Target, ribosome-binding factor A from Burkholderiales: MAKKPATDRTVRISEQIKKDVSILIQREMRDPRIGLVTIQEVQLTPDYAHAKLFFTVLGADAPTTEKVLNESAGFLRNHLFKMLRIHTVPSLHFVFDSSLEKAIELSSLIDQANSTPPVQD

Starting minibinder: SVVDNADRRIKALHPGGKYFKILKRLFLKLIKLARKVERVTGRPNPEVERMLMDILNTIAAGGVESKFRRLIKMMQDLNALMVQILKEAQ

Modelled complex:
Amino acid sequence: MAKKPATDRTVRISEQIKKDVSILIQREMRDPRIGLVTIQEVQLTPDYAHAKLFFTVLGADAPTTEKVLNESAGFLRNHLFKMLRIHTVPSLHFVFDSSLEKAIELSSLIDQANSTPPVQD
Amino acid sequence: SVVDNADRRIKALHPGGKYFKILKRLFLKLIKLARKVERVTGRPNPEVERMLMDILNTIAAGGVESKFRRLIKMMQDLNALMVQILKEAQ
């Protein structure tokens, strides 16, 4: 069997989950502790059993939103199962996409390293 | 030099988008730091060169939006290595 990066089927399923979960969060989650959630990326395991959903949030605390989304993962999965009418809906695990924040921190760290004079005897 | 080649190659890339602009800015800062490492140690560092080229090739292959998290991690690791080299050269 040839190993490939993402297949067309994996890409289509990931995009469908991304779209459907975004809709479900907007329609079904009324918790005031979560803000405006955007699903940025969905990573599926090769067996399609597990989906990791990377998200950003506006207007709310990111750790709190992550906790609430994961506490609601079973609820969201059940709704997704009903929407898609398929037997194999992956389990959902939400992870805050902190990479933009990490990029800002990294920029500062590189600037510090570039600005530090070499030690002189 | 590998660092000068990486500098020229990243500057020749012009895909649009927020993520590319962030990555290019970070990469140029890493190039500056890599030059500092070479100046302080008196020689090129093969591991620094390899990691720079891995990052550049990943960016140049495109699709940086889906690779952004991975690219930031690769850049964090390179920065940490170079900072360690500079500290040990004291």

The structures and effects described here were predicted by a structural model and, though likely, have not been verified by measurement.

## Step 1: L26Q and N79F

Swapping L26Q and N79F into the binder was predicted to be tolerated, with no clear gain, so the starting design remained the parent (the best design so far). On binder helix 2, Q26 traded leucine's packing on target A103 and L106 for hydrogen bonds to the backbone of target A103 and S107. On helix 4, F79 extended asparagine's contact with target L106 and I110 to L109 and A113. Gains and losses may have offset each other.

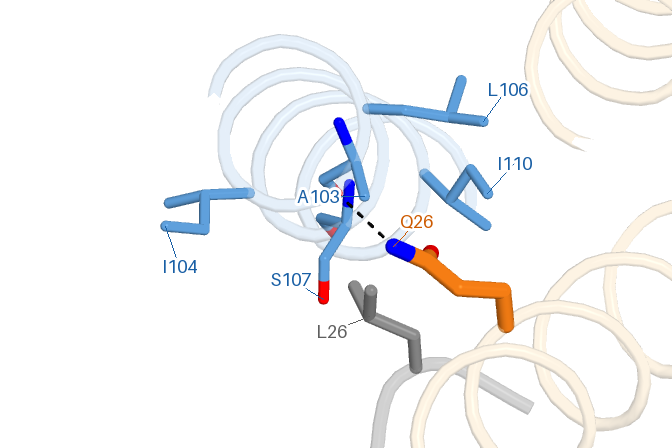
L26Q near target A103, L106 and S107, with the old side chain gray, the new one orange and target residues blue. In every panel, a dashed line is a polar contact in that particular model; the text goes by what most predictions agree on, which may be fewer bonds.

## Step 2: S66V and R69G

Predicted binding held steady with S66V and R69G, both on helix 4, and the parent stayed. R69 had formed a salt bridge with target E41 and packed on F54 and S99, whereas glycine only grazed target D97 and S99. Binder position 66 was marginal either way. The arginine's salt bridge apparently contributed little.

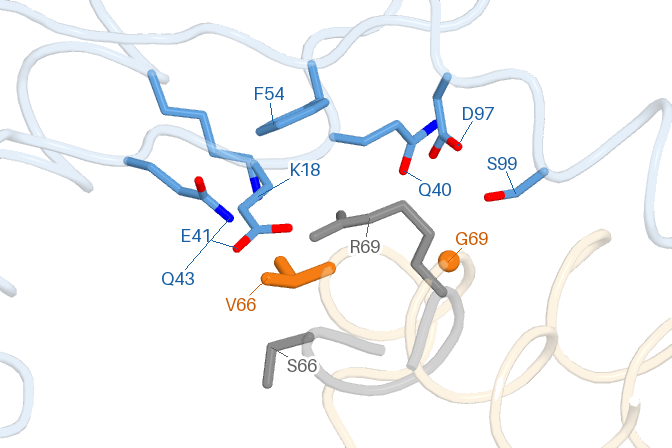
R69G and S66V near target K18, Q40, E41, F54, D97 and S99.

## Step 3: S66K and Q90W

S66K with Q90W was computed to be neutral and was not kept. K66 found no lasting partner. At the binder's C-terminus, tryptophan turned a glancing contact into packing on target V119 and Q120, but contact between two chain ends, which are often mobile, may be worth little.

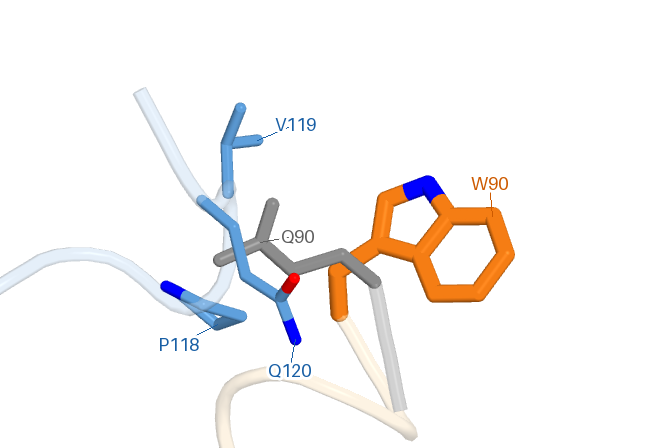
Q90W by target P118, V119 and Q120, with the old binder laid onto the new pose.

## Step 4: P15Y and M75F

The pair P15Y and M75F was predicted to be tolerated, leaving the parent in place. Binder loop position 15 had no stable target contact with either residue. On helix 4, F75 settled against target L106, which methionine had only brushed, yet this hydrophobic match brought no evident benefit.

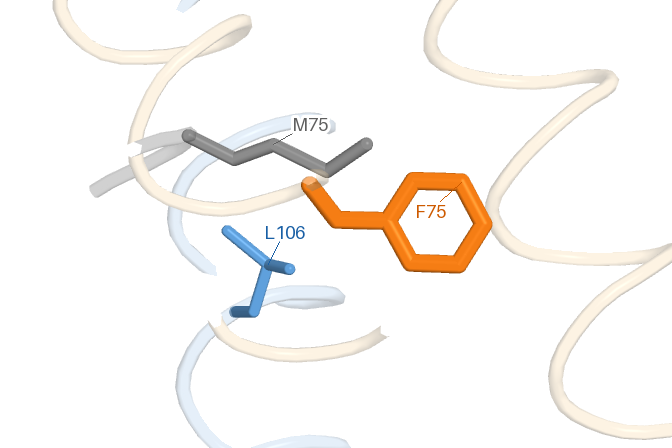
M75F beside target L106.

## Step 5: L33A and F68A

Predicted binding was weaker with L33A and F68A, and both were dropped. On helix 2, A33 kept a backbone hydrogen bond to target N114 but lost leucine's packing on A113 and N114. On helix 4, A68 lost the phenylalanine's hold on target S99, L100 and A103, and binder R69 came off target S99 too. Removing two large hydrophobic side chains probably left the interface underpacked.

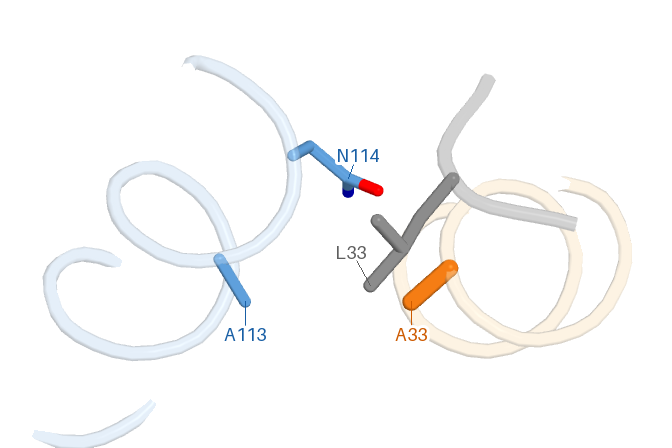
L33A beside target A113 and N114.

## Step 6: K18F and R69E

K18F and R69E together were computed to be neutral and were not adopted. On binder helix 2, F18 packed on target E41 and L100, where lysine had hardly reached L100. Meanwhile binder Y19 and F68 both left target L100, and Y19 hydrogen-bonded to target D97. E69 lost the salt bridge to target E41, another hint that the arginine was dispensable.

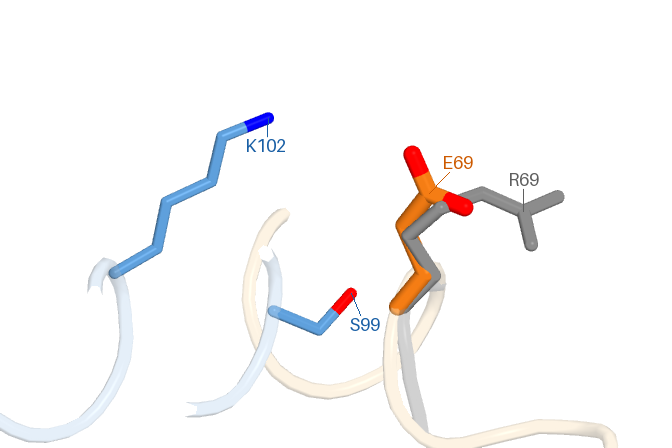
R69E near target S99 and K102, with the old binder laid onto the new pose.

## Step 7: G63N and S66N

Predicted binding was about the same after G63N and S66N, so the parent stood. Binder loop position 63 stayed out of steady contact. N66 gained a hydrogen bond to target E15, and binder R69 added packing on target D97. A hydrogen bond at an interface edge often just replaces one to water, which could explain the flat result.

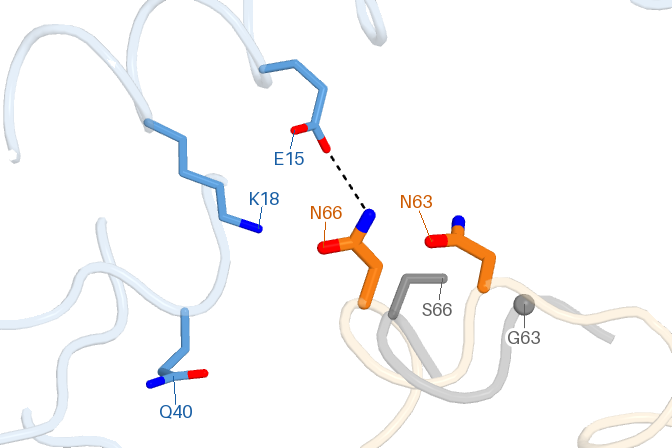
S66N and G63N near target E15, K18 and Q40.

## Step 8: L26I and K32E

Two helix 2 swaps, L26I and K32E, were predicted to be tolerated but were not carried forward. I26 still packed on target A103 and L106 but left S107, which binder K29 picked up with a hydrogen bond. E32 lay against target N114 just as lysine had, suggesting that this contact did not depend on charge.

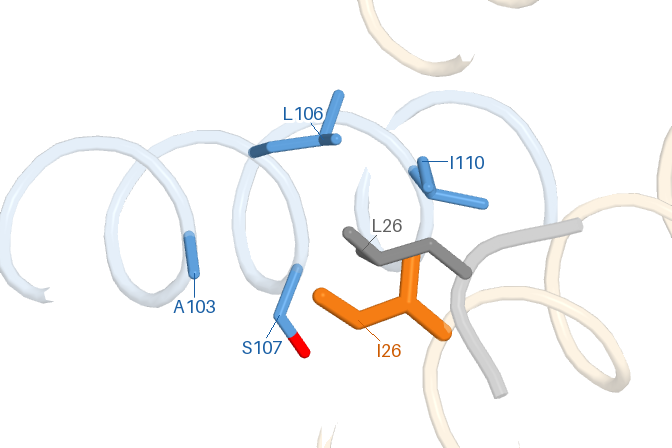
L26I near target A103, L106, S107 and I110.

## Step 9: L33A and I72V

Combining L33A with I72V left predicted binding essentially level, and the parent was retained. On helix 4, the smaller V72 still reached target K102 and A103. A33 again lost its packing, and binder K36 lost a hydrogen bond to the backbone of target T116. Since L33A was tolerated here, F68A was the likelier cause of the decline in step 5.

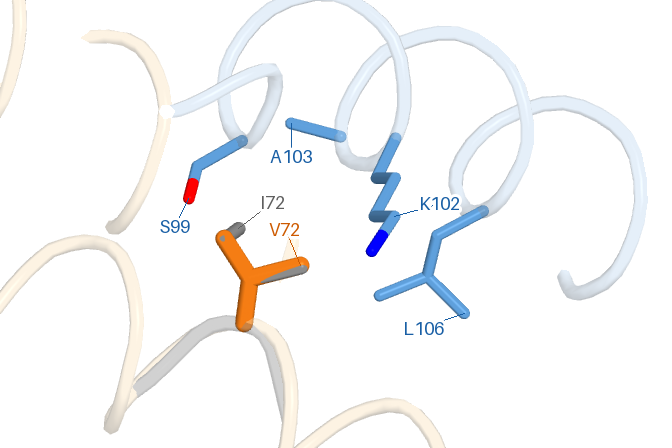
I72V near target K102 and A103, with the old binder laid onto the new pose.

## Step 10: A12G and P15R

A12G and P15R were computed to be neutral, and neither was kept. These binder positions, in helix 1 and the following loop, had no persistent target contact before or after.

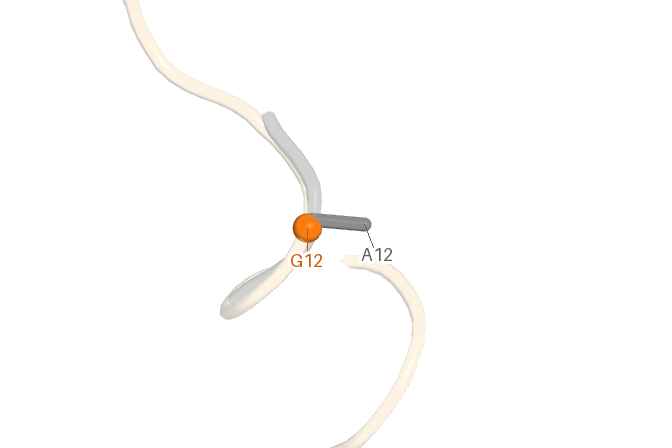
A12G with the old binder laid onto the new pose and no target residue close enough to draw.

## Step 11: Y19F and L33Y

The helix 2 swaps Y19F and L33Y were predicted to be tolerated, with no change of parent. F19 lost the tyrosine's packing on target L100, apparently a minor contact in this pose. Y33 reproduced leucine's contacts with target A113 and N114, so this position seemed to accept both small and bulky residues.

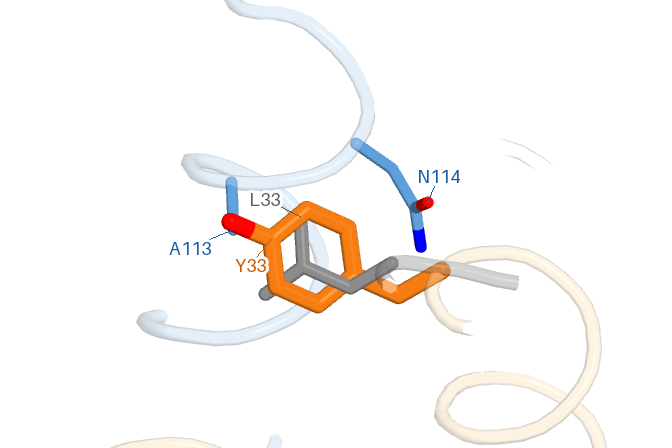
L33Y beside target A113 and N114.

## Step 12: L26Q and R69T

L26Q with R69T was predicted to be advantageous, and this design became the parent. Q26 bonded to the backbone of target A103 and S107 as before. T69 gave up the arginine's contacts with target E41 and F54 and instead packed against and hydrogen-bonded to Q40, D97 and S99. Binder Y19 gained packing and a hydrogen bond at target T56, and binder K18 packed on target L58, both strand residues.

A short side chain with a hydroxyl plausibly let the binder sit closer to the target's strands while satisfying the polar groups there, which glycine and glutamate had not achieved. L26Q had brought no gain in step 1, pointing toward R69T, though that swap was never tested alone.

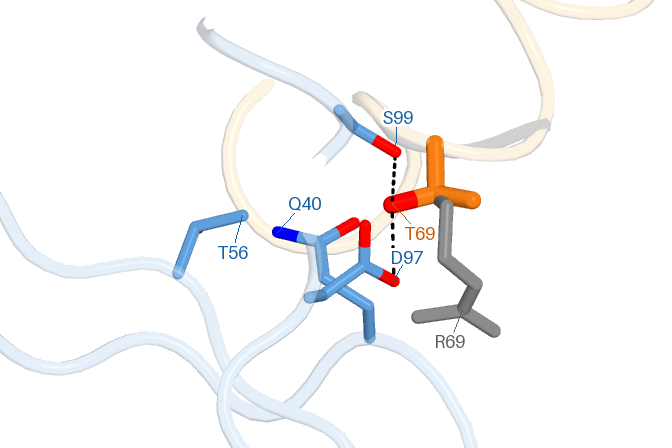
R69T among target Q40, T56, D97 and S99, with the old binder laid onto the new pose.

## Step 13: Y19Q and Q90M

Y19Q with Q90M was predicted to be severely damaging and was discarded. The model could no longer place the binder with confidence, so the new contacts could not be read. In the parent, Y19 hydrogen-bonded to target T56 and packed on T56, L58 and L100, while Q90 rested only on target V119. Losing the ring seemed the likelier cause, with Y19 now more engaged than in step 11.

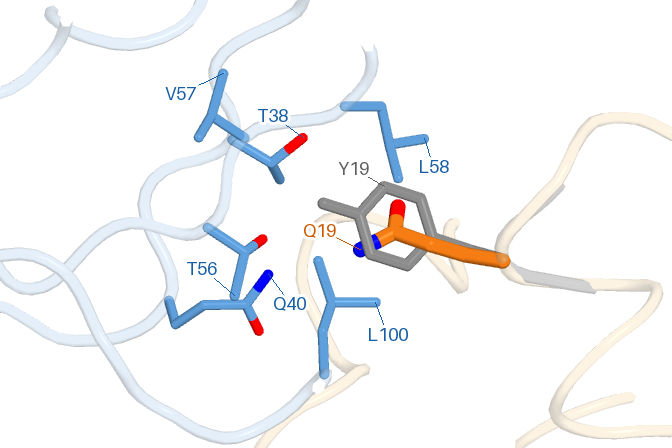
Y19Q near target T56, L58 and L100, with the variant laid onto the earlier design's pose.

## Step 14: T69K and Q76E

Predicted binding was far weaker with the helix 4 swaps T69K and Q76E, so the parent stayed. K69 lost the threonine's hydrogen-bond network and merely grazed target S99, and E76 loosened glutamine's contact with target L106. Binder K18 and Y19 also came off target L58 and T56. A long lysine probably could not fit the close arrangement that threonine had allowed.

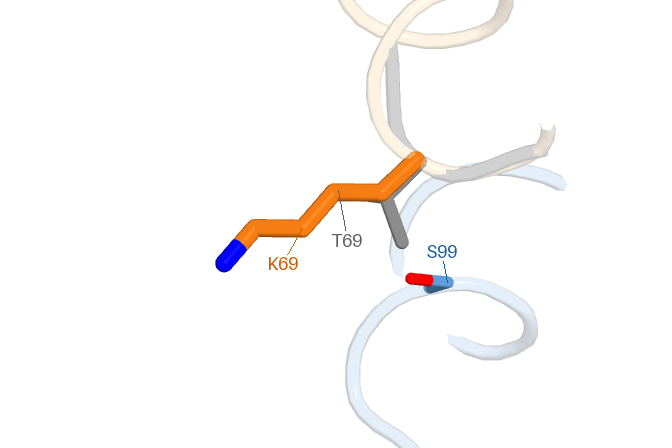
T69K near target S99, with the old binder laid onto the new pose.

## Step 15: Y19I and Q26A

Y19I and Q26A were computed to be highly unfavorable and were rejected. No reliable pose emerged. Isoleucine lacked the ring and hydroxyl that Y19 had presented to target T56, and alanine could not make Q26's hydrogen bonds to the target backbone. Either loss could have mattered, although both Y19 replacements on this parent had now coincided with a collapse.

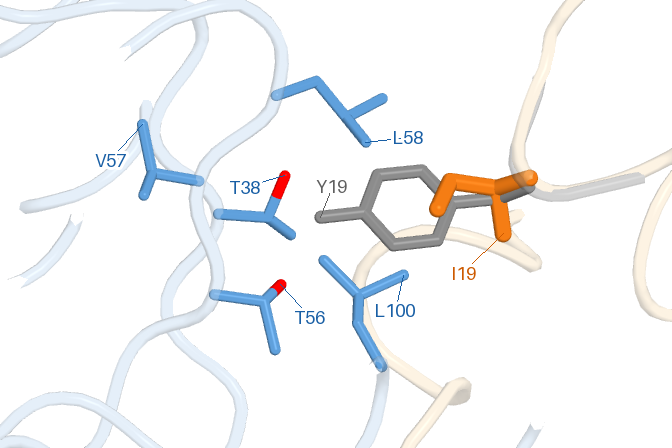
Y19I near target T38, T56, L58 and L100, with the variant laid onto the earlier design's pose.

## Step 16: K18A and N79F

Predicted binding was stronger with K18A and N79F, making this the new parent. Binder A18 retained only a trace of the lysine's contact with target L58. F79 spread across target L106, L109, I110 and A113, a hydrophobic helix face better suited to a ring than to asparagine. The same contacts had brought no gain in step 1, so the benefit may have depended on the pose that came with T69, or on K18A.

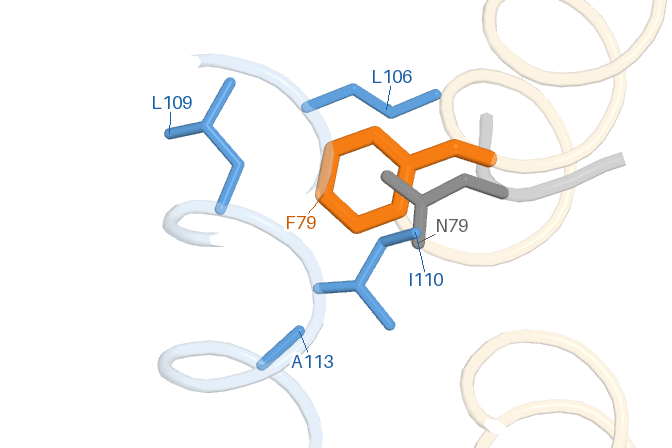
N79F against target L106, L109, I110 and A113.

## Step 17: K36T and S66H

K36T with S66H was computed to be unfavorable, and the parent was kept. On helix 2, K36 had hydrogen-bonded to the backbone of target A113 and T116, whereas T36 only packed on target P118. Binder L33 also lost its packing on target N114. H66 kept a backbone hydrogen bond to target K18 and added packing on T38. The lost lysine bonds, near the end of the target helix, were the more apparent cost.

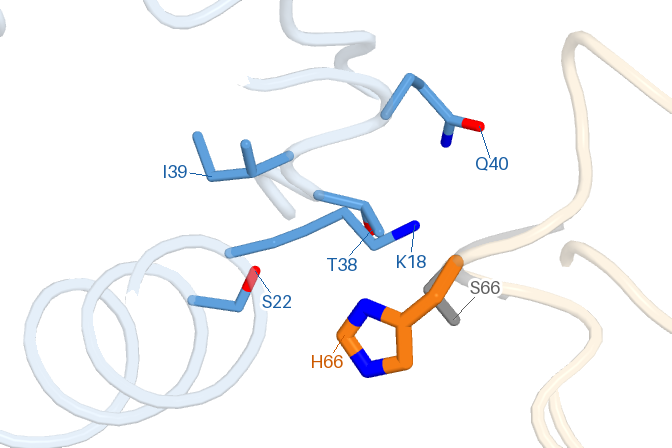
S66H near target K18, T38 and Q40.

## Step 18: A12G and Q76S

A12G and Q76S were predicted to be tolerated and did not displace the parent. Binder position 12 remained out of contact, and S76 nearly lost glutamine's contact with target L106. That contact thus looked expendable, strengthening the case against T69K in step 14, though the charge of E76 might also have mattered.

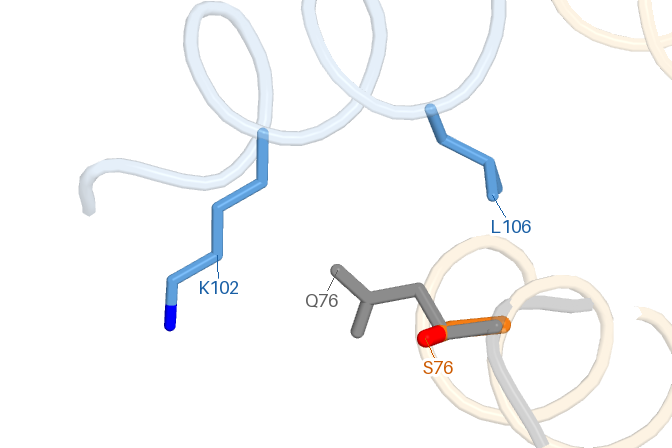
Q76S near target K102 and L106.

## Step 19: K29I and S66V

K29I with S66V was predicted to be damaging and was not kept. On helix 2, I29 packed on target S107 and I110 but lost the lysine's salt bridge to D111 and hydrogen bond to S107. V66 packed on target K18 in place of serine's backbone hydrogen bond. Losing the charge pair was a plausible cause, although S66V had been tolerated only before S66 made that bond.

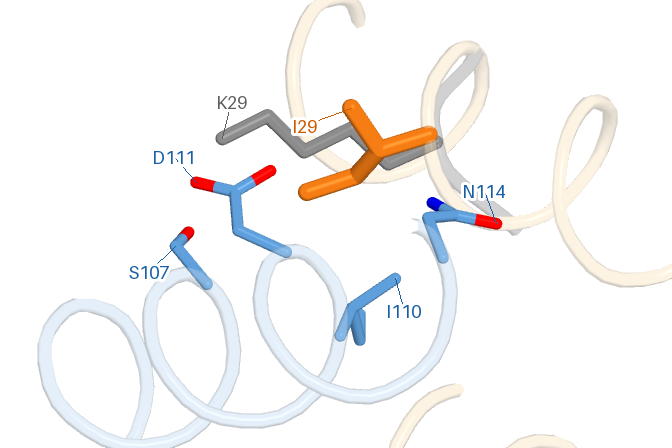
K29I near target S107, I110, D111 and N114.

## The final design

The best design came from step 16 and carried K18A, L26Q, R69T and N79F. Its interface was modelled with confidence, and its predicted binding was far stronger than the starting design's.

Final sequence: SVVDNADRRIKALHPGGAYFKILKRQFLKLIKLARKVERVTGRPNPEVERMLMDILNTIAAGGVESKFTRLIKMMQDLFALMVQILKEAQ

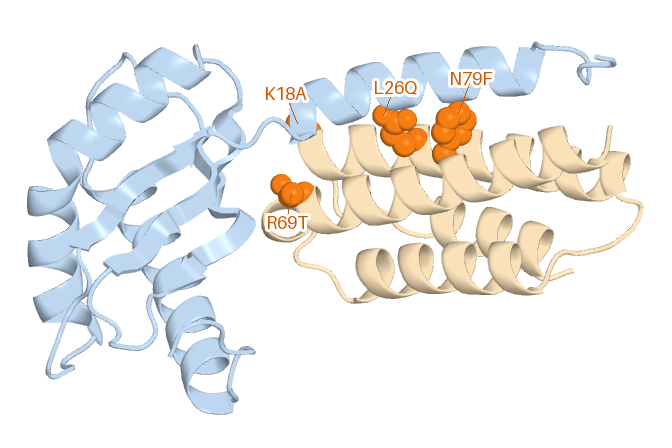
The final complex, with the target pale blue, the binder pale orange and the side chains that differ from the start as orange spheres.

## What this target wants

The predictions favored a binder whose helices 2 and 4 gripped both the target helix from S99 to N114 and the neighboring strands. At the strands, they favored a short hydroxyl side chain, binder T69, against target Q40, D97 and S99, and an aromatic hydrogen-bonding one, binder Y19, over target T38, T56 and L58.

Along the target helix, they favored hydrophobic cover: binder F68 on target S99 and L100, binder I72 on target K102 and A103, and binder F79 and L30 on the patch around target I110. Polar partners completed the fit, with binder Q26 bonding to the backbone of target A103, binder K29 pairing with target D111, and binder K36 reaching the backbone of target A113 and T116.

The predictions argued against lysine at binder position 69, non-aromatic residues at 19, alanine at 68 and losing the lysines at 29 or 36, though each of these was inferred from paired swaps. Changes at binder positions 12, 15, 32, 63 and 75 offered no computed gain.